Mutating an antibody Fv against a DUF982 protein

The target is a DUF982 domain-containing protein from Aminobacter: MEFRPSIWVKEGDFAFFAIASVRDAIDFLDAWPSGKRNSFYYLAANSLQSAVAGAIEPAEARDVFEIFCRETGILVEAKMLD

The starting Fv, numbered sequentially along each chain: VH: QVQLVQSGAEVKKPGSSVKVSCKASGGSIINLAISWVRQAPGQGLEWMGWIFLIFNSVNYAQKFQGRVIITADESSNTAYMELNSLKSEDTAVYYCAKHELDYDSSRGLLSLTEMDIWGQGTMVTVSS VL: DIVLTQTPLSLPVSLGDQASISCRSSQSLVDSNGNTQLHWYLQKPGQSPKLLIYKASNRESGVPDRFSGSGSGTDFTLKISRVEAEDLGVYFCSQTTPSGPLTFGAGTKLELK

Structure prediction before any mutation:
């Protein structure tokens, strides 16, 4: 259940994290602080569980997870490299 | 091996701005994470911020937020640090330095770590 | 911000002495990969800083084996087994953990008695 391409997020001031699969995204959300879980969090979590269940494609869950990353301000976009 | 060569010494008046360049060779600047570090005469090292072009990402130390602008130009393979509203306290040697990058593929973690290559430094003197 | 406290600030030595420099961090420097993000630099008079030791204990290429780094968590030591004239200068510890901005210790000046 790969994400294509991976979604990159900031981790603190000196690191970046690649979310490359539905499992990686679930693990990332499980570590997200409970006091900071908003509607975008729950939409992403529900979509990822639906992808695990086979109800939606990984690409659909990826799009919802990307929205969560953008709305929480952690999303970064890597330049294309050849 | 990557090398970093900085622009020459500058003498500035209070209230003006300075823009120091840091030209990379032996590697493309798009793949480098470059920090700027300054050192006032007889003092220690003070981190100012970094730029990492692959993620179009810049980070500033809070002390310099609003006064420093760090940029880079792919076509000239050069990073820049501009410091505005200069004061006599800004008299220092300014260094650029590249970070090593650690990538843990099993975790997908890319980290900026030690600064292994430093520029030669640029003396900026602010006096009336 | 993570504070790095170096001791001593000045370390007078004779050539051939063993030297030991301490760096203490206000927080653990172990990242989520288990790497310790504490690094040592030497700045000789009139020169830019140069990397000596990375990730607490790894010597950078070209650094003599008389230099060694040790420690974990919050307490770190740089040792020079036999000080040579080329080792004189100011030693800085620095950290690059993801948790906050890059910081330096105040430096330790290694100088002749």
């Amino acid at each position: 259940m790969e994400f294509r391409p991976s979604i990159w997020v900031k981790e603190g001031d000196f690191a970046f994290f690649a979310i490359a699969s539905v499992r990686d995204a679930i693990d990332f959300l499980d570590a997200w602080p409970s006091g900071k879980r908003n509607s975008f969090y729950y939409l992403a979590a529900n979509s990822l569980q639906s992808a695990v269940a086979g109800a939606i494609e990984p690409a659909e869950a990826r799009d919802v997870f990307e929205i969560f990353c953008r709305e929480t301000g952690i999303l970064v976009e890597a330049k294309m490299l050849d | 091996q990557v090398q970093l060569v900085q622009s020459g010494a500058e003498v500035k008046k209070p209230g003006s701005s300075v823009k120091v360049s840091c030209k990379a060779s032996g590697g493309s600047i798009i793949n480098l994470a470059i920090s700027w570090v300054r050192q006032a005469p007889g003092q220690g090292l003070e981190w100012m911020g970094w730029i990492f072009l692959i993620f179009n990402s810049v980070n500033y130390a809070q002390k310099f937020q609003g006064r420093v602008i760090i940029t880079a130009d792919e076509s000239s393979n050069t990073a820049y640090m501009e410091l505005n509203s200069l004061k006599s306290e800004d008299t220092a040697v300014y260094y650029c330095a590249k970070h090593e990058l650690d990538y843990d593929s099993s975790r997908g973690l890319l980290s900026l770590t030690e600064m292994d290559i430093w520029g030669q430094g640029t003396m900026v003197t602010v006096s009336s | 911000d993570i504070v790095l406290t170096q001791t001593p600030l000045s370390l007078p030595v004779s050539l051939g002495d063993q030297a030991s420099i301490s760096c203490r961090s206000s927080q653990s420097l172990v990242d989520s990969n288990g790497n310790t993000q504490l690094h040592w630099y030497l700045q000789k008079p009139g020169q830019s800083p140069k990397l000596l030791i990375y990730k607490a204990s790894n010597r950078e290429s070209g650094v003599p084996d008389r230099f060694s780094g040790s420690g974990s968590g919050t307490d770190f030591t740089l040792k020079i087994s036999r000080v040579e004239a080329e080792d004189l200068g100011v030693y800085f510890c620095s950290q690059t953990t993801p948790s906050g901005p890059l910081t330096f210790g105040a430096g330790t000046k290694l100088e002749l008695k």

All structures and binding outcomes here come from computational prediction rather than measurement.

1. What happens when heavy Ile54, in CDR-H2, becomes Trp? Predicted binding is essentially unchanged, so the starting design remains the incumbent. Ile54 rests against target Leu81 and shares a backbone hydrogen bond with target Lys79. Trp keeps that bond and leans on target Ala78 instead, apparently trading one nonpolar contact for another of similar worth.

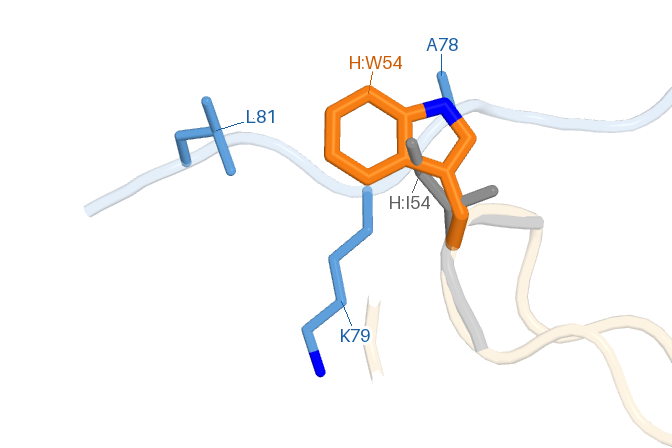
Heavy Ile54 to Trp near target Ala78, Lys79 and Leu81, with the old side chain gray, the new one orange and target residues blue. Here and below, any dashes link polar atoms that lie close in one sampled model; the text counts only contacts that most of the models share.

2. How does heavy Asn59 to Val, also in CDR-H2, fare? It is computed to be about neutral, and the incumbent stays. Asn59 hydrogen bonds to target Asp13, including its backbone. Val still touches Asp13, but its hydrocarbon side chain cannot make those bonds, and heavy His99 loses contact with target Phe14. These interactions seem to contribute little overall.

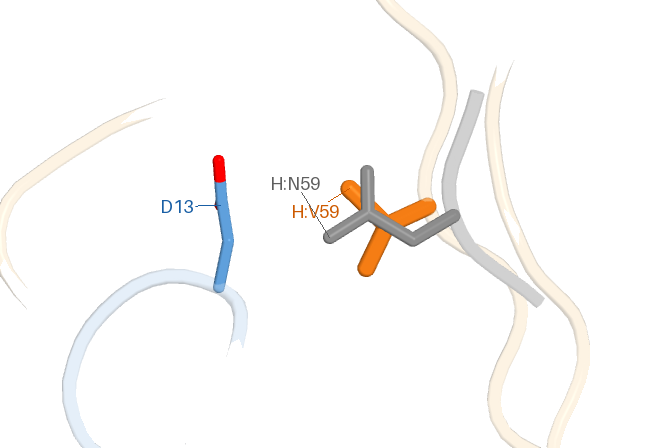
Heavy Asn59 to Val beside target Asp13.

3. What does heavy Phe55 to Met do in the same loop? It is predicted to strengthen binding, and this variant becomes the incumbent. Both side chains sit against target Trp8, Phe16, Val76 and Ala78, so flexible Met may simply fit this hydrophobic patch better than a rigid ring. Elsewhere, heavy Leu110 gains contact with target Phe16, and heavy Ile54 shifts from target Leu81 to Met80. Heavy Asn59 gives up a hydrogen bond to target Asp13, and heavy His99 leaves target Phe14.

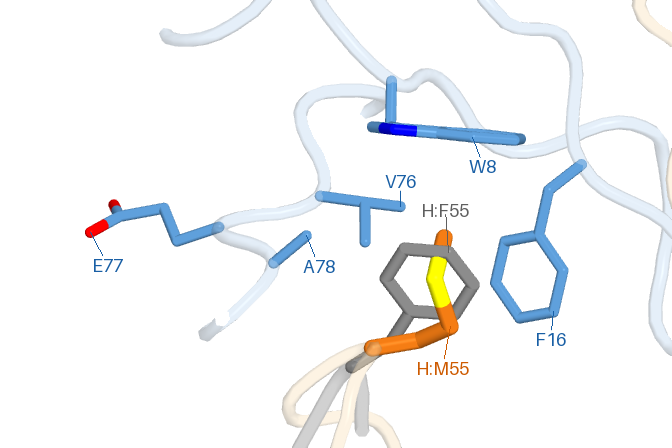
Heavy Phe55 to Met among target Trp8, Phe16, Val76, Glu77 and Ala78.

4. What follows from light Leu102 to Asn, in CDR-L3? The mutation is predicted to weaken binding and is dropped. Asn touches target Phe14 as Leu does, and heavy His99 even regains contact with that ring. The likely cost is chemical: a polar amide is a poorer neighbor for a phenyl ring than leucine's hydrocarbon.

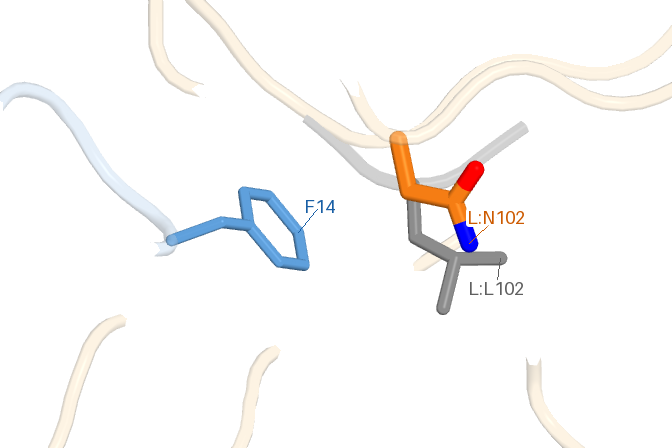
Light Leu102 to Asn beside target Phe14.

5. What is the effect of heavy Leu53 to Gly, in CDR-H2? Computed binding hardly moves, and the incumbent keeps Leu. Either residue only grazes target Lys79, which suggests that this side chain does little at the interface.

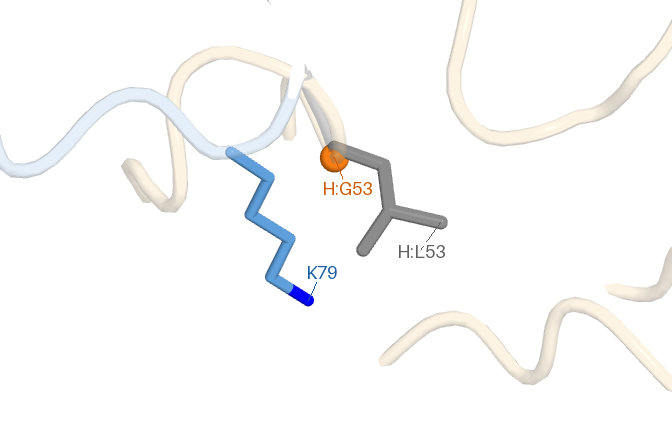
Heavy Leu53 to Gly near target Lys79.

6. How do heavy Leu110 to Phe, in CDR-H3, and light Pro101 to Ile, in CDR-L3, fare together? They are predicted to destabilize the complex severely, leaving no reliable picture of how it docks, and are discarded. In the incumbent, Leu110 nestles against target Trp8 and Phe16 and makes a backbone hydrogen bond with Phe16, while Pro101 only brushes target Asp13 and Phe14. A bulkier ring might crowd the target's aromatics, or losing proline might reshape CDR-L3, but neither mutation can be singled out.

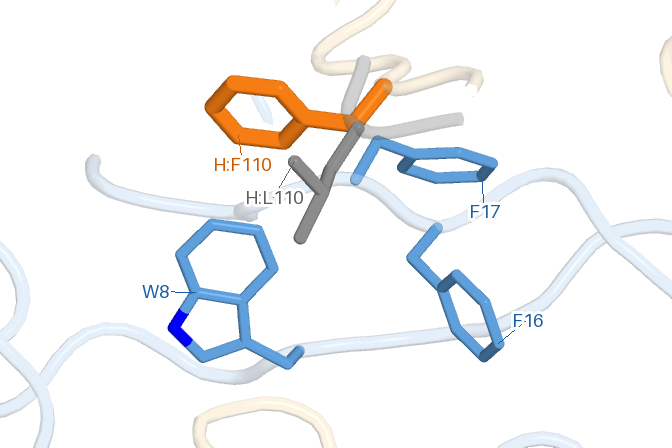
Heavy Leu110 to Phe with target Trp8, Phe16 and Phe17.

7. What comes of pairing heavy Ser111 to Thr, in CDR-H3, with light Thr96 to Asn, in CDR-L3? The pair is computed to be favorable, and both mutations enter the incumbent. Ser111 only skims target Phe14 and Ala15, whereas Thr, with its extra methyl group, settles against Ala15. Light position 96 goes from a glancing touch to real contact with target Phe14. Closer packing plausibly explains the gain, though its division between the mutations is unknown.

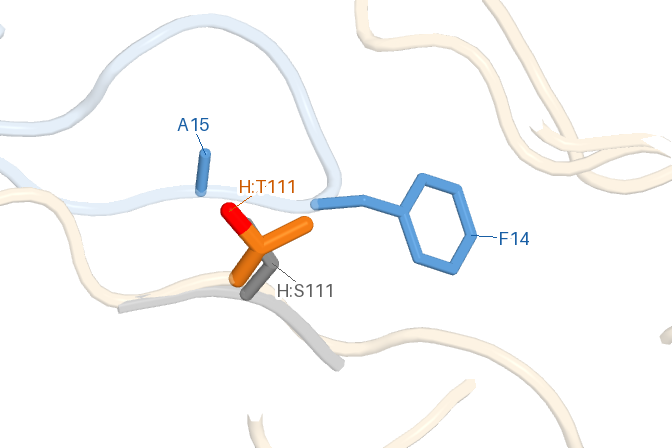
Heavy Ser111 to Thr beside target Phe14 and Ala15.

8. How does the complex respond to light Leu102 to Met? Its predicted stability is about the same, so Leu stays. Met preserves the contact with target Phe14. Set beside the Asn variant, this suggests that nonpolar character matters more here than exact shape.

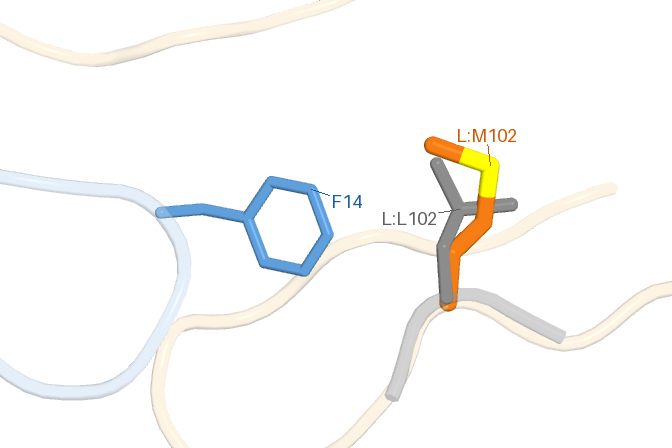
Light Leu102 to Met beside target Phe14.

9. What happens with heavy Leu112 to Trp, in CDR-H3? Binding is predicted to weaken sharply, and the incumbent stands. Leu112 contacts target Phe14 and Phe16 and pairs its backbone with that of Phe14. Trp still touches Phe14 and hydrogen bonds to its backbone, but the backbone pairing and the Phe16 contact go. Heavy Trp50 and light Pro98 also lose their hydrogen bonds to the backbone of target Asp13, and light Asn96 parts from Phe14. The large indole probably pushes this target loop out of its seat.

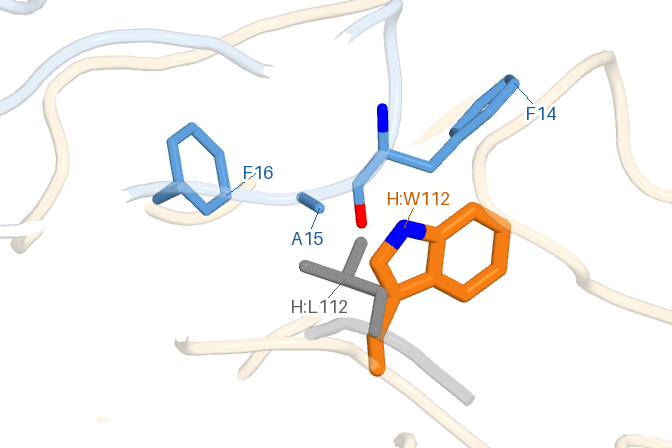
Heavy Leu112 to Trp with target Phe14, Ala15 and Phe16.

10. What does light Pro98 to Ile do in CDR-L3? It is predicted to stabilize the complex and is carried into the incumbent. Pro98 offers a backbone hydrogen bond to target Asp13. Ile keeps it, adds a backbone bond with target Phe14, and lies against target Glu11, Gly12 and Ala15. Light Gly100 and heavy Asn59 also gain hydrogen bonds to Asp13, although Asn59 packs less closely there. Unlike proline, Ile has a backbone NH to donate, which together with its branched side chain may let CDR-L3 grip the target loop more fully.

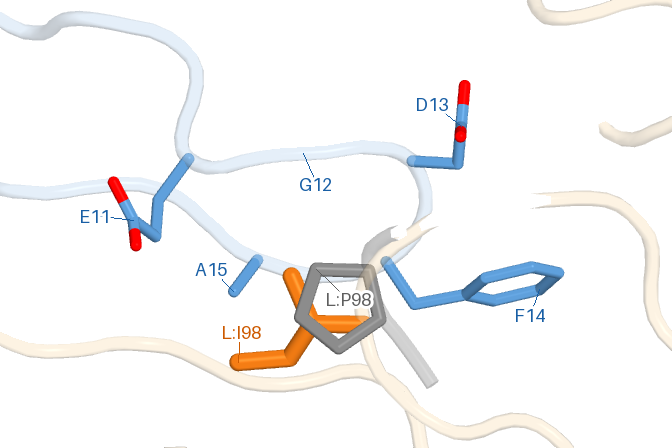
Light Pro98 to Ile along target Glu11, Gly12, Asp13, Phe14 and Ala15.

11. How does light Leu102 to Asp fare? It is computed to be strongly unfavorable and is not kept. Asp still reaches target Phe14, but light Asn96 loses that ring and light Ile98 loses target Gly12. Shielding a carboxylate from water beside a hydrophobic ring is probably costly, which would fit the milder penalty for uncharged Asn and the tolerance of Met.

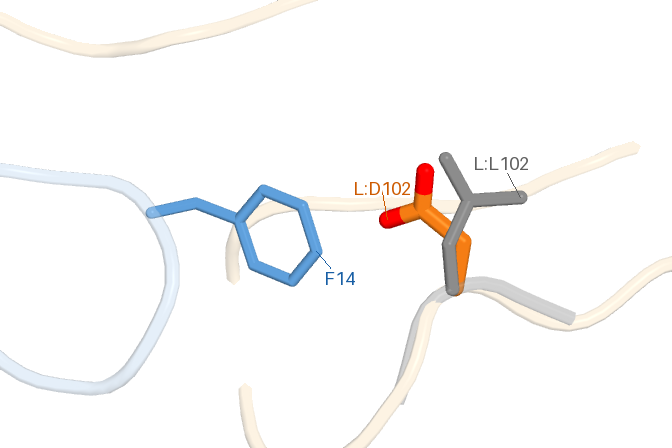
Light Leu102 to Asp beside target Phe14.

12. What results from heavy Gly108 to Arg with heavy Thr111 to Ile, both in CDR-H3? Together they are predicted to weaken binding, so the incumbent is retained. Arg keeps glycine's backbone hydrogen bond with target Ala18, adds contact with Ala18 and target Asp24, and forms a salt bridge with Asp24. Ile, however, only skims target Phe14 and Ala15, losing threonine's closer fit against Ala15. That loss, or reduced loop flexibility without glycine, may outweigh the salt bridge; this variant cannot separate the two.

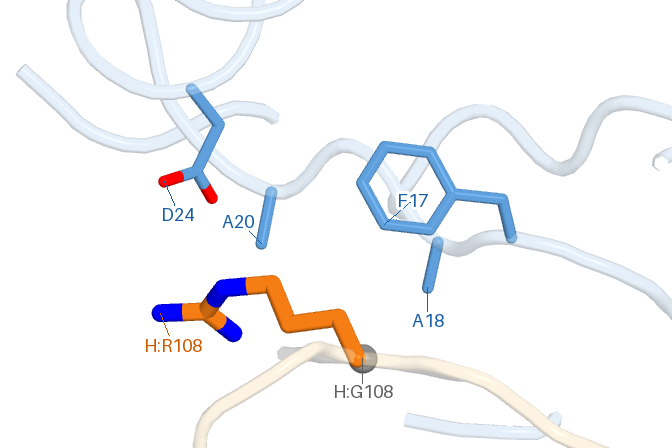
Heavy Gly108 to Arg near target Phe17, Ala18, Ala20 and Asp24.

13. What about heavy Leu109 to Lys, in CDR-H3, combined with light Asn96 to Ile? The combination is predicted to destabilize the complex, and neither mutation is kept. Lys maintains leucine's contact with target Phe17 and adds a salt bridge to target Glu11, while Ile touches target Phe14 as Asn does. Nearby, heavy Leu110 loses target Trp8, and light Ile98 loses target Gly12 and Ala15. The new charge pair seems not to repay this looser packing, which either mutation could cause.

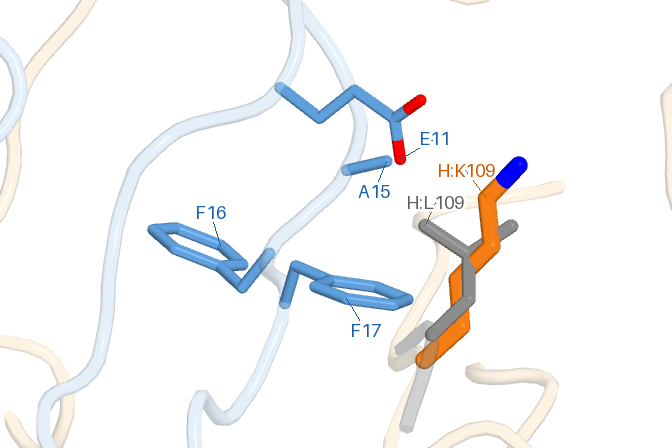
Heavy Leu109 to Lys with target Glu11, Ala15, Phe16 and Phe17.

14. What does light Leu102 to Met do now that light Ile98 is in place? It is again computed to be roughly neutral, and the incumbent keeps Leu. Both residues contact target Phe14, so the remodeled CDR-L3 appears to accept either nonpolar side chain.

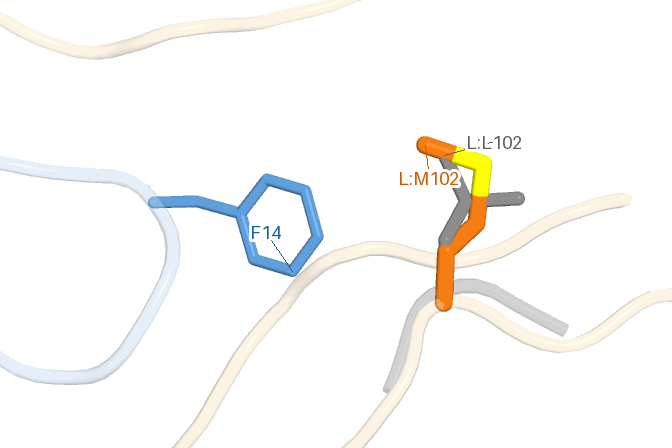
Light Leu102 to Met next to target Phe14.

15. How do heavy Leu53 to Val and heavy Ser57 to Tyr act together in CDR-H2? They are computed to be unfavorable and are left behind. Val, like Leu, only grazes target Lys79. Tyr keeps serine's contact with target Phe16 and extends to touch and hydrogen bond with target Lys10. Heavy Ile54 regains target Leu81 and heavy Glu74 forms a salt bridge with Lys79, while light Ile98 loses target Ala15. With more gained than lost, the contacts do not readily explain the result.

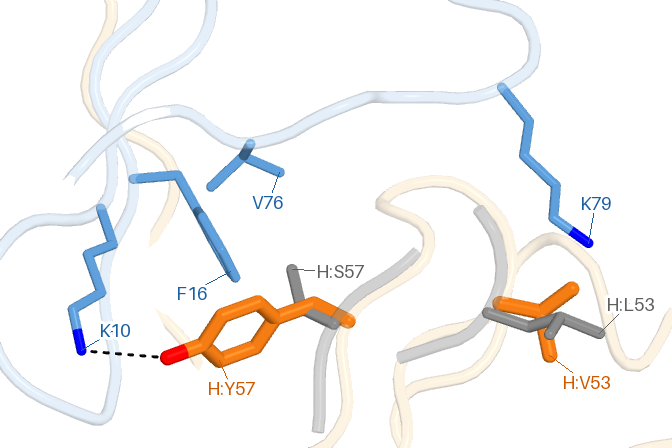
Heavy Ser57 to Tyr and Leu53 to Val with target Lys10, Phe16, Val76 and Lys79.

16. What is the effect of heavy Met55 to Trp? It is predicted to weaken binding greatly, so Met stays. Trp holds on to target Trp8, Phe16 and Val76 but loses Ala78, and both heavy Thr111 and light Ile98 come away from target Ala15. With Met ahead of both Phe and Trp, this patch appears to suit a slim, flexible side chain better than a bulky ring.

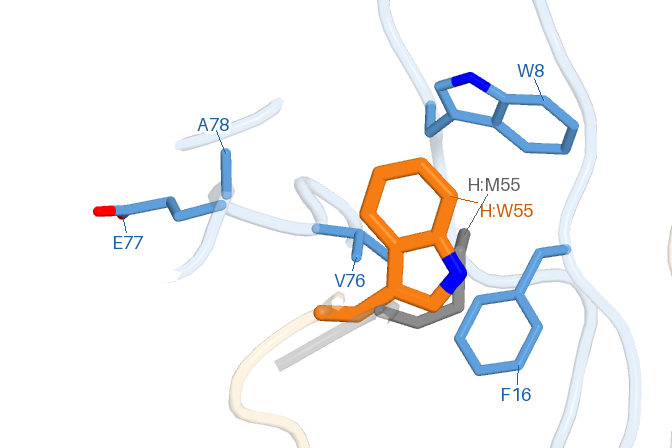
Heavy Met55 to Trp among target Trp8, Phe16, Val76, Glu77 and Ala78.

The best design overall is variant 10, which carries heavy Phe55 to Met, heavy Ser111 to Thr, light Thr96 to Asn and light Pro98 to Ile. It is predicted to bind far more strongly than the starting Fv, and its interface is modeled with confidence.

Its sequences are: VH: QVQLVQSGAEVKKPGSSVKVSCKASGGSIINLAISWVRQAPGQGLEWMGWIFLIMNSVNYAQKFQGRVIITADESSNTAYMELNSLKSEDTAVYYCAKHELDYDSSRGLLTLTEMDIWGQGTMVTVSS VL: DIVLTQTPLSLPVSLGDQASISCRSSQSLVDSNGNTQLHWYLQKPGQSPKLLIYKASNRESGVPDRFSGSGSGTDFTLKISRVEAEDLGVYFCSQNTISGPLTFGAGTKLELK

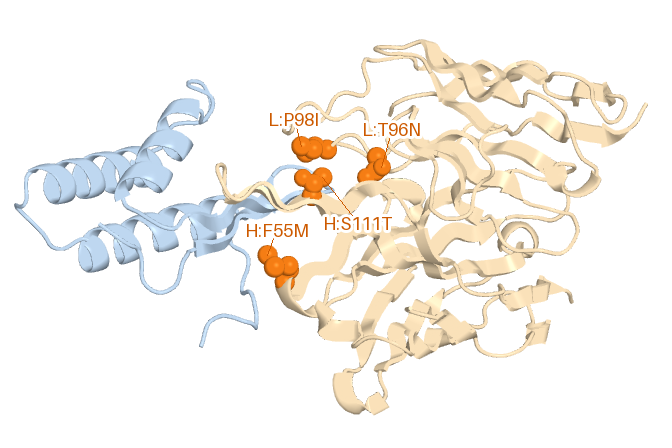
The whole final complex, with the target pale blue, the binder pale orange and side chains that differ from the start as orange spheres.

For this target, the predictions favor backbone hydrogen bonds surrounded by snug, largely nonpolar packing. Heavy Gly108, Leu110 and Leu112 pair with the backbone of target Ala18, Phe16 and Phe14, respectively, and heavy Ile54 with that of target Lys79. Light 98 does better as Ile than Pro, bonding to the backbone of target Asp13 and Phe14.

Target Phe14 is enclosed by heavy Trp47, Trp50 and Leu112, light Asn96 and light 102, where Leu or Met is preferred. The patch of target Trp8, Phe16, Val76 and Ala78 favors flexible Met at heavy 55, while heavy Leu109 covers target Phe17. Heavy Thr111 and light Asn96 are supported as a pair. Heavy 53, 54 and 59 each tolerate the single mutation tried there.

The predictions argue against Trp at heavy 55 or 112, against Asn and especially Asp at light 102, and against combining heavy Phe110 with light Ile101. They also give no reason to chase salt bridges at the edge of the site, since the variants that add them lose packing around target Ala15 and are computed to bind more weakly.